# Reading a minibinder's interface with a tautomerase

A lone arginine supplies the only positive side chain in a surface patch otherwise made of alanines, branched hydrophobic residues, acids and a few neutral neighbours. The patch belongs to the target, a tautomerase enzyme from Pseudomonadota, and a 93-residue minibinder lies across it with its second and third helices.

Target sequence: MPITLTVSEGVFTPDDEGPVFAELTDALLEVEGLTGNAFLAPNVVGTLNVLPRNRTFVHGRAEPAAFVELKLPAVALAAPDRQRQFVERATAIVLRRASGRLTPAQVWVNVVHAVDGGWGIAGKRFDNAALVDSIQSAAAAAH

Starting binder: HDADNVRLLDRLIREAERIVAFLKREIAEGNPDATLVLEFAEYLLEKSKEAREMPPAERRRALPRILRELRAFLEKYRRFLRRRAAARARRRR

The two are predicted to dock like this:
């Protein structure tokens, strides 16, 4: 489940870049109720993109900004309340780590679902049922 | 007939809501096995609600996929219920 965080240079200190991404990862797993799952947790992946201050734009002007994009299989966070929870938590995490260098109006969070069966891990295609099986099998194995 | 499709979806929504409520209680009572089954049930509930609000022609096209996914869900749900029953029997011993 890729998380893409794109942010203006200087919004986070370098020491905060790892921790902010770790907190976003934990927030996703908590909203799913799957913290520590041996299949799912290694498959929460992503990138942090720190862009020059003149390469992030709001209303066509160069401004500080943060963009969080979460890509999910079709089954994950399908309920609107779970989507709301992730959006709220991700925004709060980014604002707290920004330490006043962003306003709430400068943070965007998108939840993007793949079509069912449009999900690939390690060269294997997964539909909703196959993903559930893999996550359940990992939970049983961790026993 | 579209009226039949609407009645089917209303029944699916009601049953999915009951299953969602049951699975949420299971998680609250300390059964984490319910977590993924709950997410699949929530997915079907949302797809059924979306189809309920579609124009008739669109609804007719969406229903076959919903029914296929319901079958896949029921397989997972029945497996969950068997595991739950076995776990409860062990605790009573």

Every structure here is predicted, and every change in binding is a computer's estimate, not a measurement. Each variant makes one replacement in the incumbent, the best binder so far, and is compared with it.

## Charged side chains around the site

The first variant, R65->E, reverses a charge on helix 3, where the arginine forms a salt bridge with target D116. It comes out level with the starting design in the prediction. The glutamate now sits near a like charge at no apparent cost, which suggests that this bridge contributes little. R65 stays.

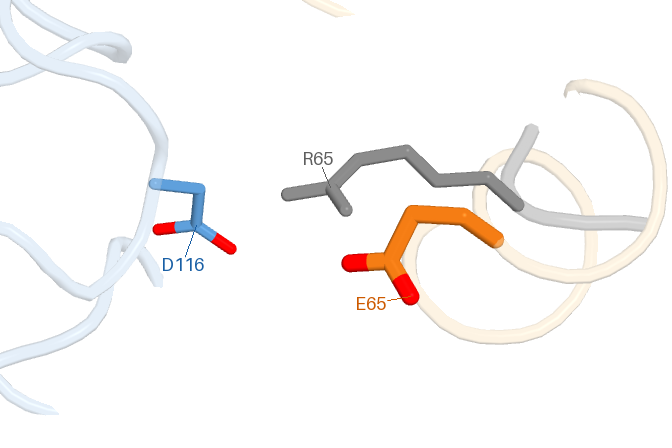
R65->E beside target D116, with the old side chain gray, the new one orange and the target blue. Only one of the repeated predictions is pictured each time, with dashes for its possible hydrogen bonds; only those that persist from model to model count as bonds in the text.

D33->Y replaces a helix 2 aspartate that only grazes target Q136. In the prediction, this variant comes out far behind. It cannot be placed reliably on the target, so there are no new contacts to interpret. The ring may be too bulky here, or the aspartate may help the binder hold its shape.

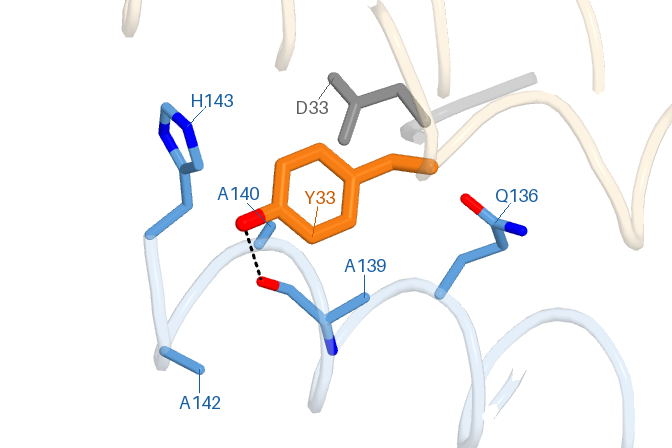
D33->Y with target Q136, A139, A140 and H143.

Further along helix 2, E42 rests against target A79 and forms a salt bridge with the site's arginine, R82. E42->I comes out far behind in the prediction. Again no dependable complex emerges, but isoleucine cannot pair with arginine, making the lost charge a plausible cause.

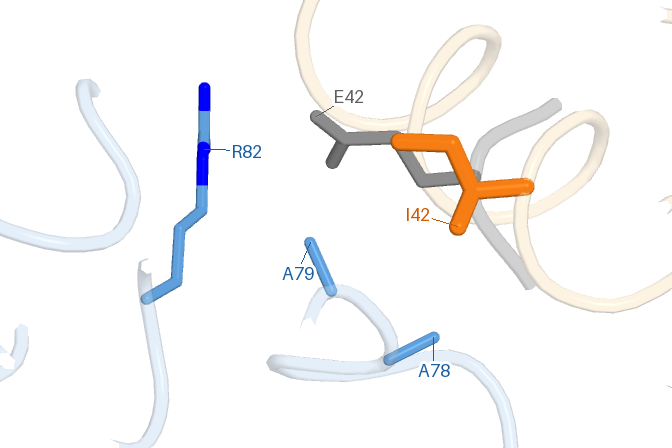
E42->I with target A78, A79 and R82.

## Facing the target's C-terminal helix

A72->W enlarges a helix 3 alanine that scarcely reaches target A129. The variant comes out ahead in the prediction and becomes the incumbent. The indole lies against target A129 and V132, while binder K76 loses its packing on both and binder R79 loses its salt bridge with target D133. In this background, covering nonpolar surface with a broad ring seems to outweigh those losses.

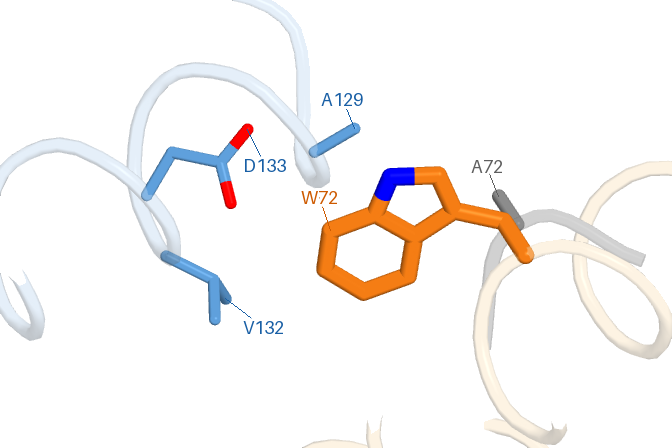
A72->W with target A129, V132 and D133.

On helix 2, L36 nestles among target L34, I135 and Q136. With L36->Y, the design comes out far behind in the prediction. Tyrosine keeps target L34 and I135 but trades Q136 for A139, and binder E39 and E46 pick up target V75 and A79, respectively. Despite the added contacts, a long ring with a polar tip probably fits this aliphatic cluster poorly.

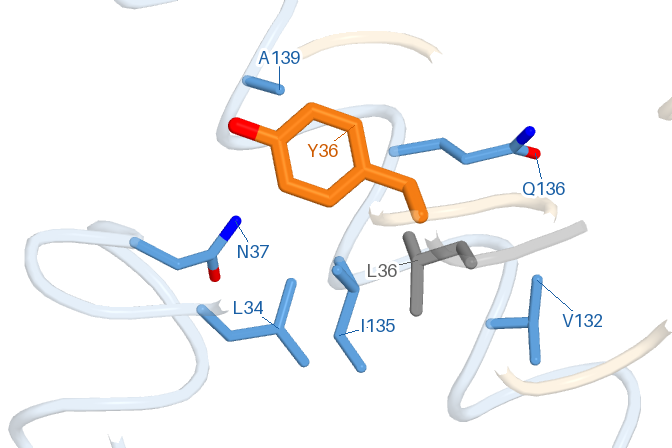
L36->Y with target L34, V132, I135, Q136 and A139.

## Beside the alanine-rich loop

E46->H changes the helix 2 glutamate that leans on target P80. The prediction has it coming out far behind. Histidine touches both A79 and P80 of the target, binder Y43 gains target N128, and binder L36 exchanges target L34 for V132. The helix may be seated differently, but these contacts do not clearly explain so large a drop.

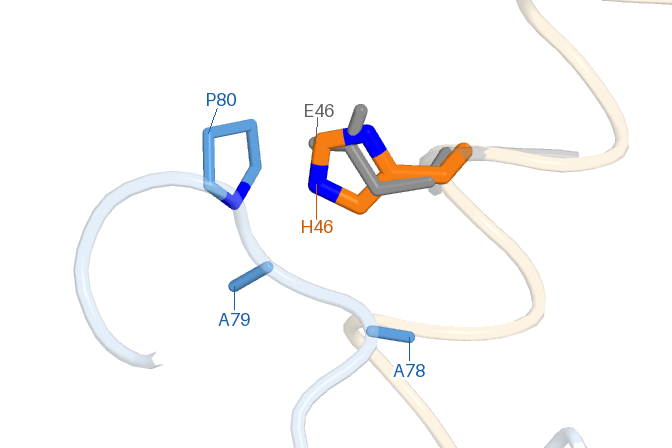
E46->H with target A78, A79 and P80.

E42->D shortens the side chain that meets target A79 and R82, while preserving its charge. This variant comes out behind in the prediction. Aspartate still touches A79, but the salt bridge is gone. Together with the isoleucine result, this suggests that position 42 needs both a negative charge and the length to deliver it.

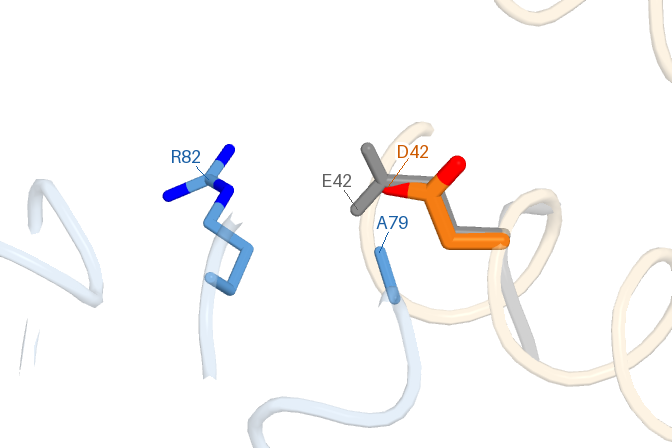
E42->D with target A79 and R82.

## The hydrophobic cluster and the helix behind the interface

L36->I moves the branch point of the leucine that contacts target L34, I135 and Q136. It comes out ahead in the prediction, and I36 joins W72 in the incumbent. Isoleucine retains those partners and adds target V132. Binder K76 now lies against target A129, V132 and D133, while binder T35 lets go of target L34 and binder W72 of target V132. Leucine and isoleucine are isomers, so the likely advantage is one of shape.

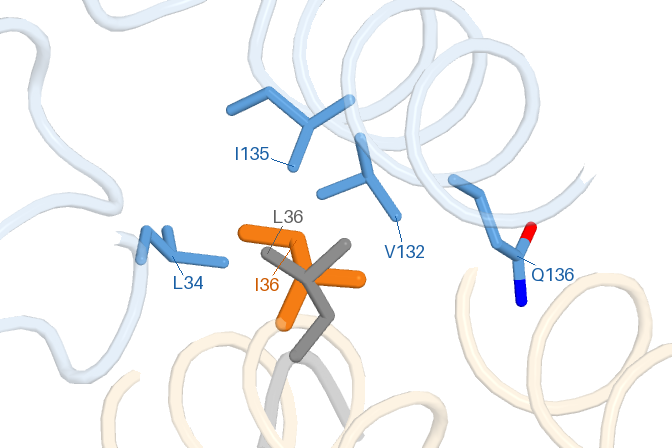
L36->I with target L34, V132, I135 and Q136.

L8->I makes the same exchange on helix 1, at a leucine with no lasting target contact. Variant and incumbent come out about even in the prediction. Isoleucine does not engage the target either, and the fold presumably tolerates both. L8 is retained.

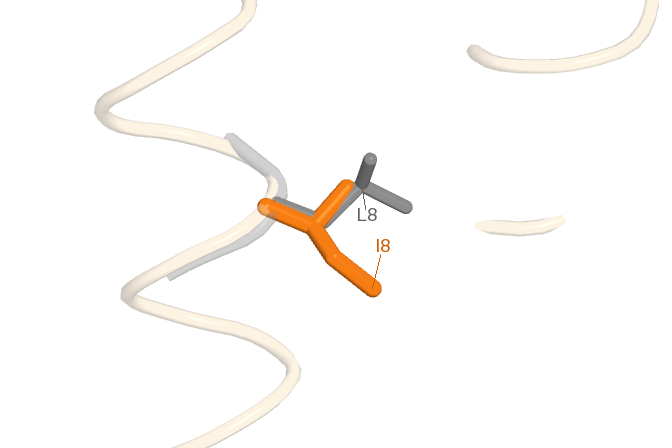
L8->I, with no target residue near enough to be drawn.

## Between the target's glutamate and arginine

Binder E39, on helix 2, presses against target E32 despite their like charges and hydrogen-bonds to the backbone of target L77. E39->H comes out level in the prediction and is not kept. Histidine bonds to the backbone of target E32 instead and touches E32, L77 and R82. Binder D33 also gains a hydrogen bond to target H143, and binder T35 regains target L34. Relief from repulsion may be offset by losing the glutamate's own backbone bond.

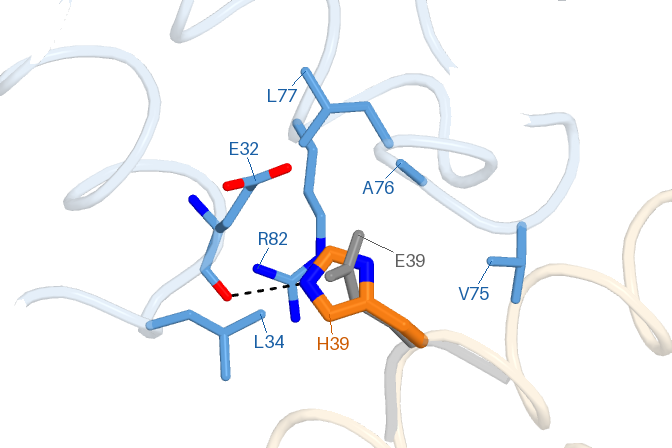
E39->H with target E32, L77 and R82.

E39->K puts a full positive charge in place of that same glutamate beside target E32 and L77. In the prediction, it comes out behind. Lysine makes a salt bridge and a backbone hydrogen bond with target E32, but also lands beside target R82. On helix 3, K76 and R79 lose their hydrogen bonds to target Q136 and S137. Lysine probably swaps one repulsion for another, which a mostly neutral histidine would avoid.

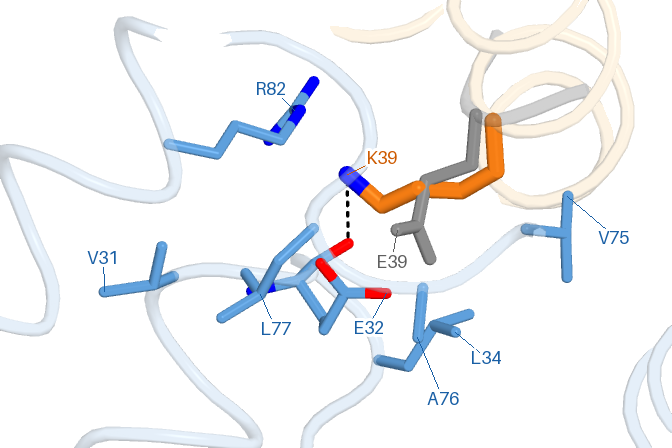
E39->K with target E32, A76, L77 and R82.

## Along the binder's third helix

E69->N replaces a glutamate that hydrogen-bonds to target N128 while lying close to the acidic target D116. The variant comes out ahead in the prediction, so N69 is carried forward with I36 and W72. Asparagine preserves the hydrogen bond without the charge, and binder W72 gains contact with target D127. The likely benefit is that a repulsion disappears while the useful polar contact survives.

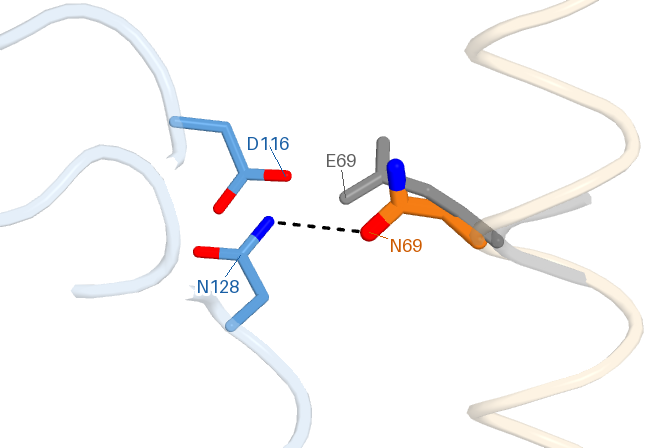
E69->N with target D116 and N128.

W72->A removes the ring that now covers target D127 and A129. The prediction has the two designs coming out about level. Alanine only brushes target A129, while binder N69 gains a hydrogen bond to target D116. That bond may compensate, or the ring may matter less now that I36 and N69 are present: a replacement's value can depend on its background. The incumbent keeps W72.

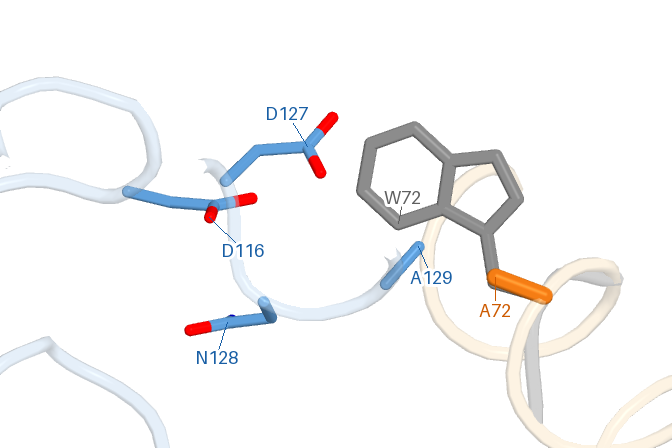
W72->A with target D116, D127, N128 and A129.

Binder K76 stretches over target A129, V132 and D133, with a salt bridge to D133 and a backbone hydrogen bond to Q136. K76->R comes out even in the prediction, and lysine stays. Arginine keeps the bridge and the bond while resting on target A129, V132 and Q136. Nearby, binder R79 moves its hydrogen bond from target S137 to Q136. Either long, positive side chain appears able to do this job.

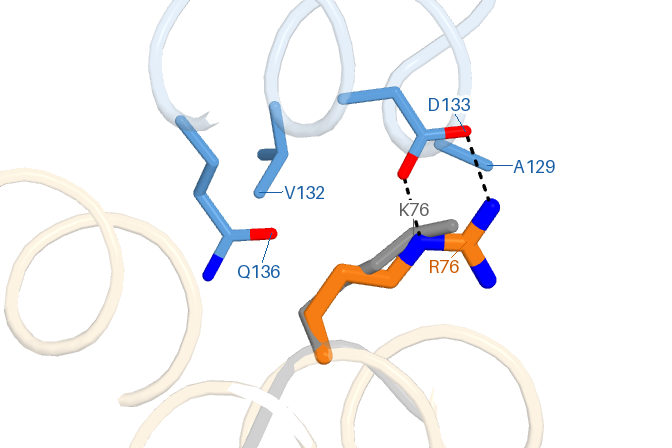
K76->R with target A129, V132, D133 and Q136.

## The nonpolar face of the second helix

I36->W places the largest side chain where isoleucine meets target L34, V132 and I135. It comes out far behind in the prediction. Tryptophan keeps those partners and reaches target L40, V75 and A76, but helix 3 loses its hydrogen bonds to target Q136 and S137 and its contact with A140. The ring may wedge that helix away. As with tyrosine, bulk seems to suit this position less than a compact branched shape.

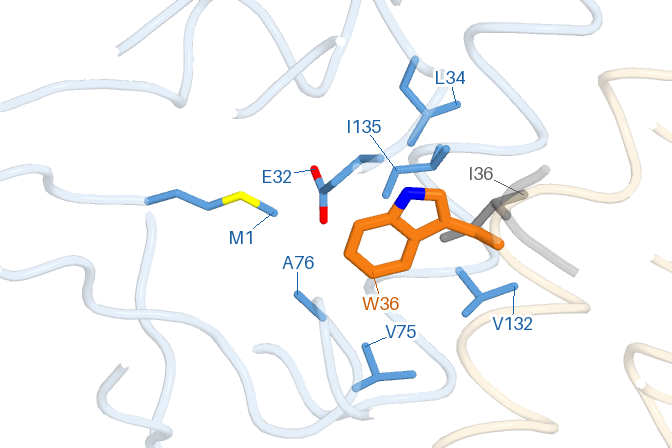
I36->W with target L34, V75, A76, V132 and I135.

One turn along, binder F40 spans target V75, N128 and V132. With F40->D, the variant comes out far behind in the prediction, and its position on the target becomes uncertain. A short, charged side chain probably leaves the valines uncovered and is itself costly to bury.

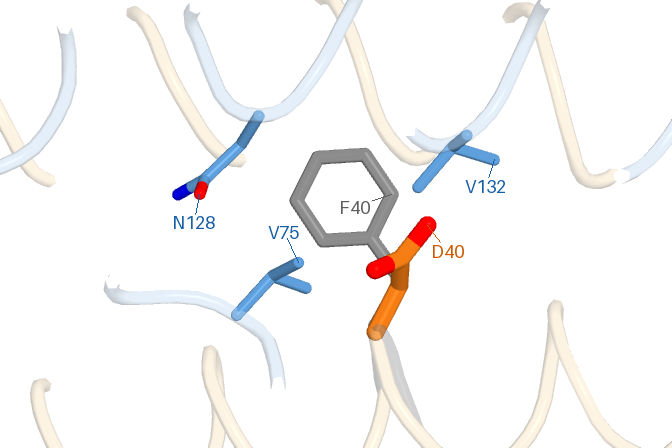
F40->D laid onto the incumbent's pose, with target V75, N128 and V132.

## Toward the end of the third helix

R83->F exchanges an arginine that rests on target A140 for an aromatic residue. In the prediction, it comes out level. Phenylalanine touches the same alanine, and binder D33 gains a hydrogen bond to target H143. This peripheral contact seems indifferent to the choice between charge and ring, and R83 remains.

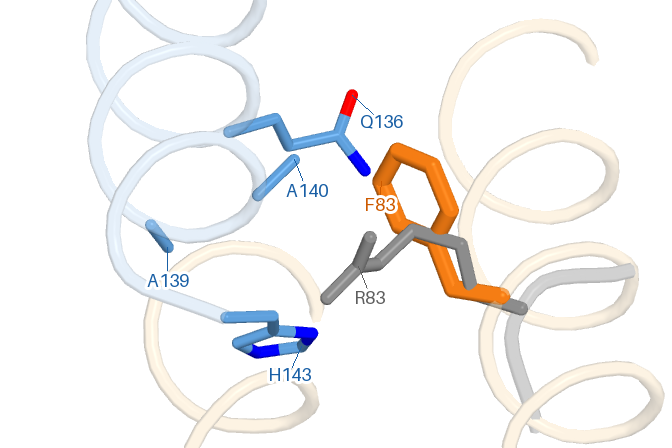
R83->F with target Q136, A139, A140 and H143.

K76->L removes the charge from the lysine that crosses target A129 and V132 to pair with D133. This variant comes out far behind in the prediction. Leucine touches only target V132, with neither the salt bridge nor the backbone bond to Q136. Contacts shift elsewhere too: binder T35 and I36 lose target G33 and L34, although binder Y43 gains a hydrogen bond to target N128. Since arginine is tolerated, length and positive charge together probably matter here.

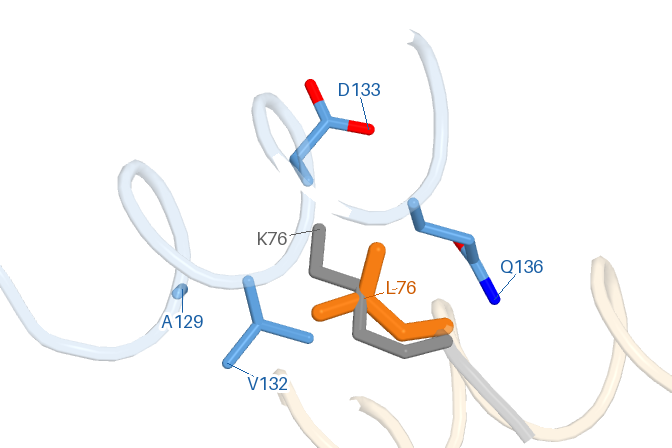
K76->L with target A129, V132, D133 and Q136.

## The interface as a whole

The best design carries L36->I/E69->N/A72->W. It comes out far ahead of the starting binder in the prediction, and its interface is modelled with confidence.

Final binder: HDADNVRLLDRLIREAERIVAFLKREIAEGNPDATIVLEFAEYLLEKSKEAREMPPAERRRALPRILRNLRWFLEKYRRFLRRRAAARARRRR

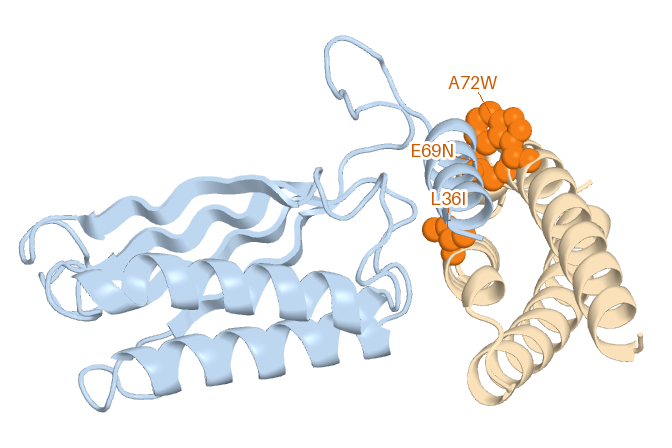
The final complex, with the target pale blue, the binder pale orange and the side chains that differ from the start as orange spheres.

The predictions favor a binder with a compact hydrophobic centre: isoleucine at position 36 against target L34, V132 and I135, and phenylalanine at 40 across target V75 and V132. Around it they favor charges with enough reach, namely glutamate at 42 for target R82 and lysine or arginine at 76 for target D133. At 69 they prefer a neutral hydrogen-bonding side chain to an acid near target D116. Tryptophan at 72 helps in the starting background but appears dispensable later, and positions 8, 65 and 83 accept the alternatives tried.

In the binder, the predictions argue against large aromatics at 36, aspartate at 40, a shorter or nonpolar residue at 42, leucine at 76 and lysine at 39, where histidine is tolerated. They also favor keeping binder D33 and E46 over tyrosine and histidine, though the contacts leave the reasons open.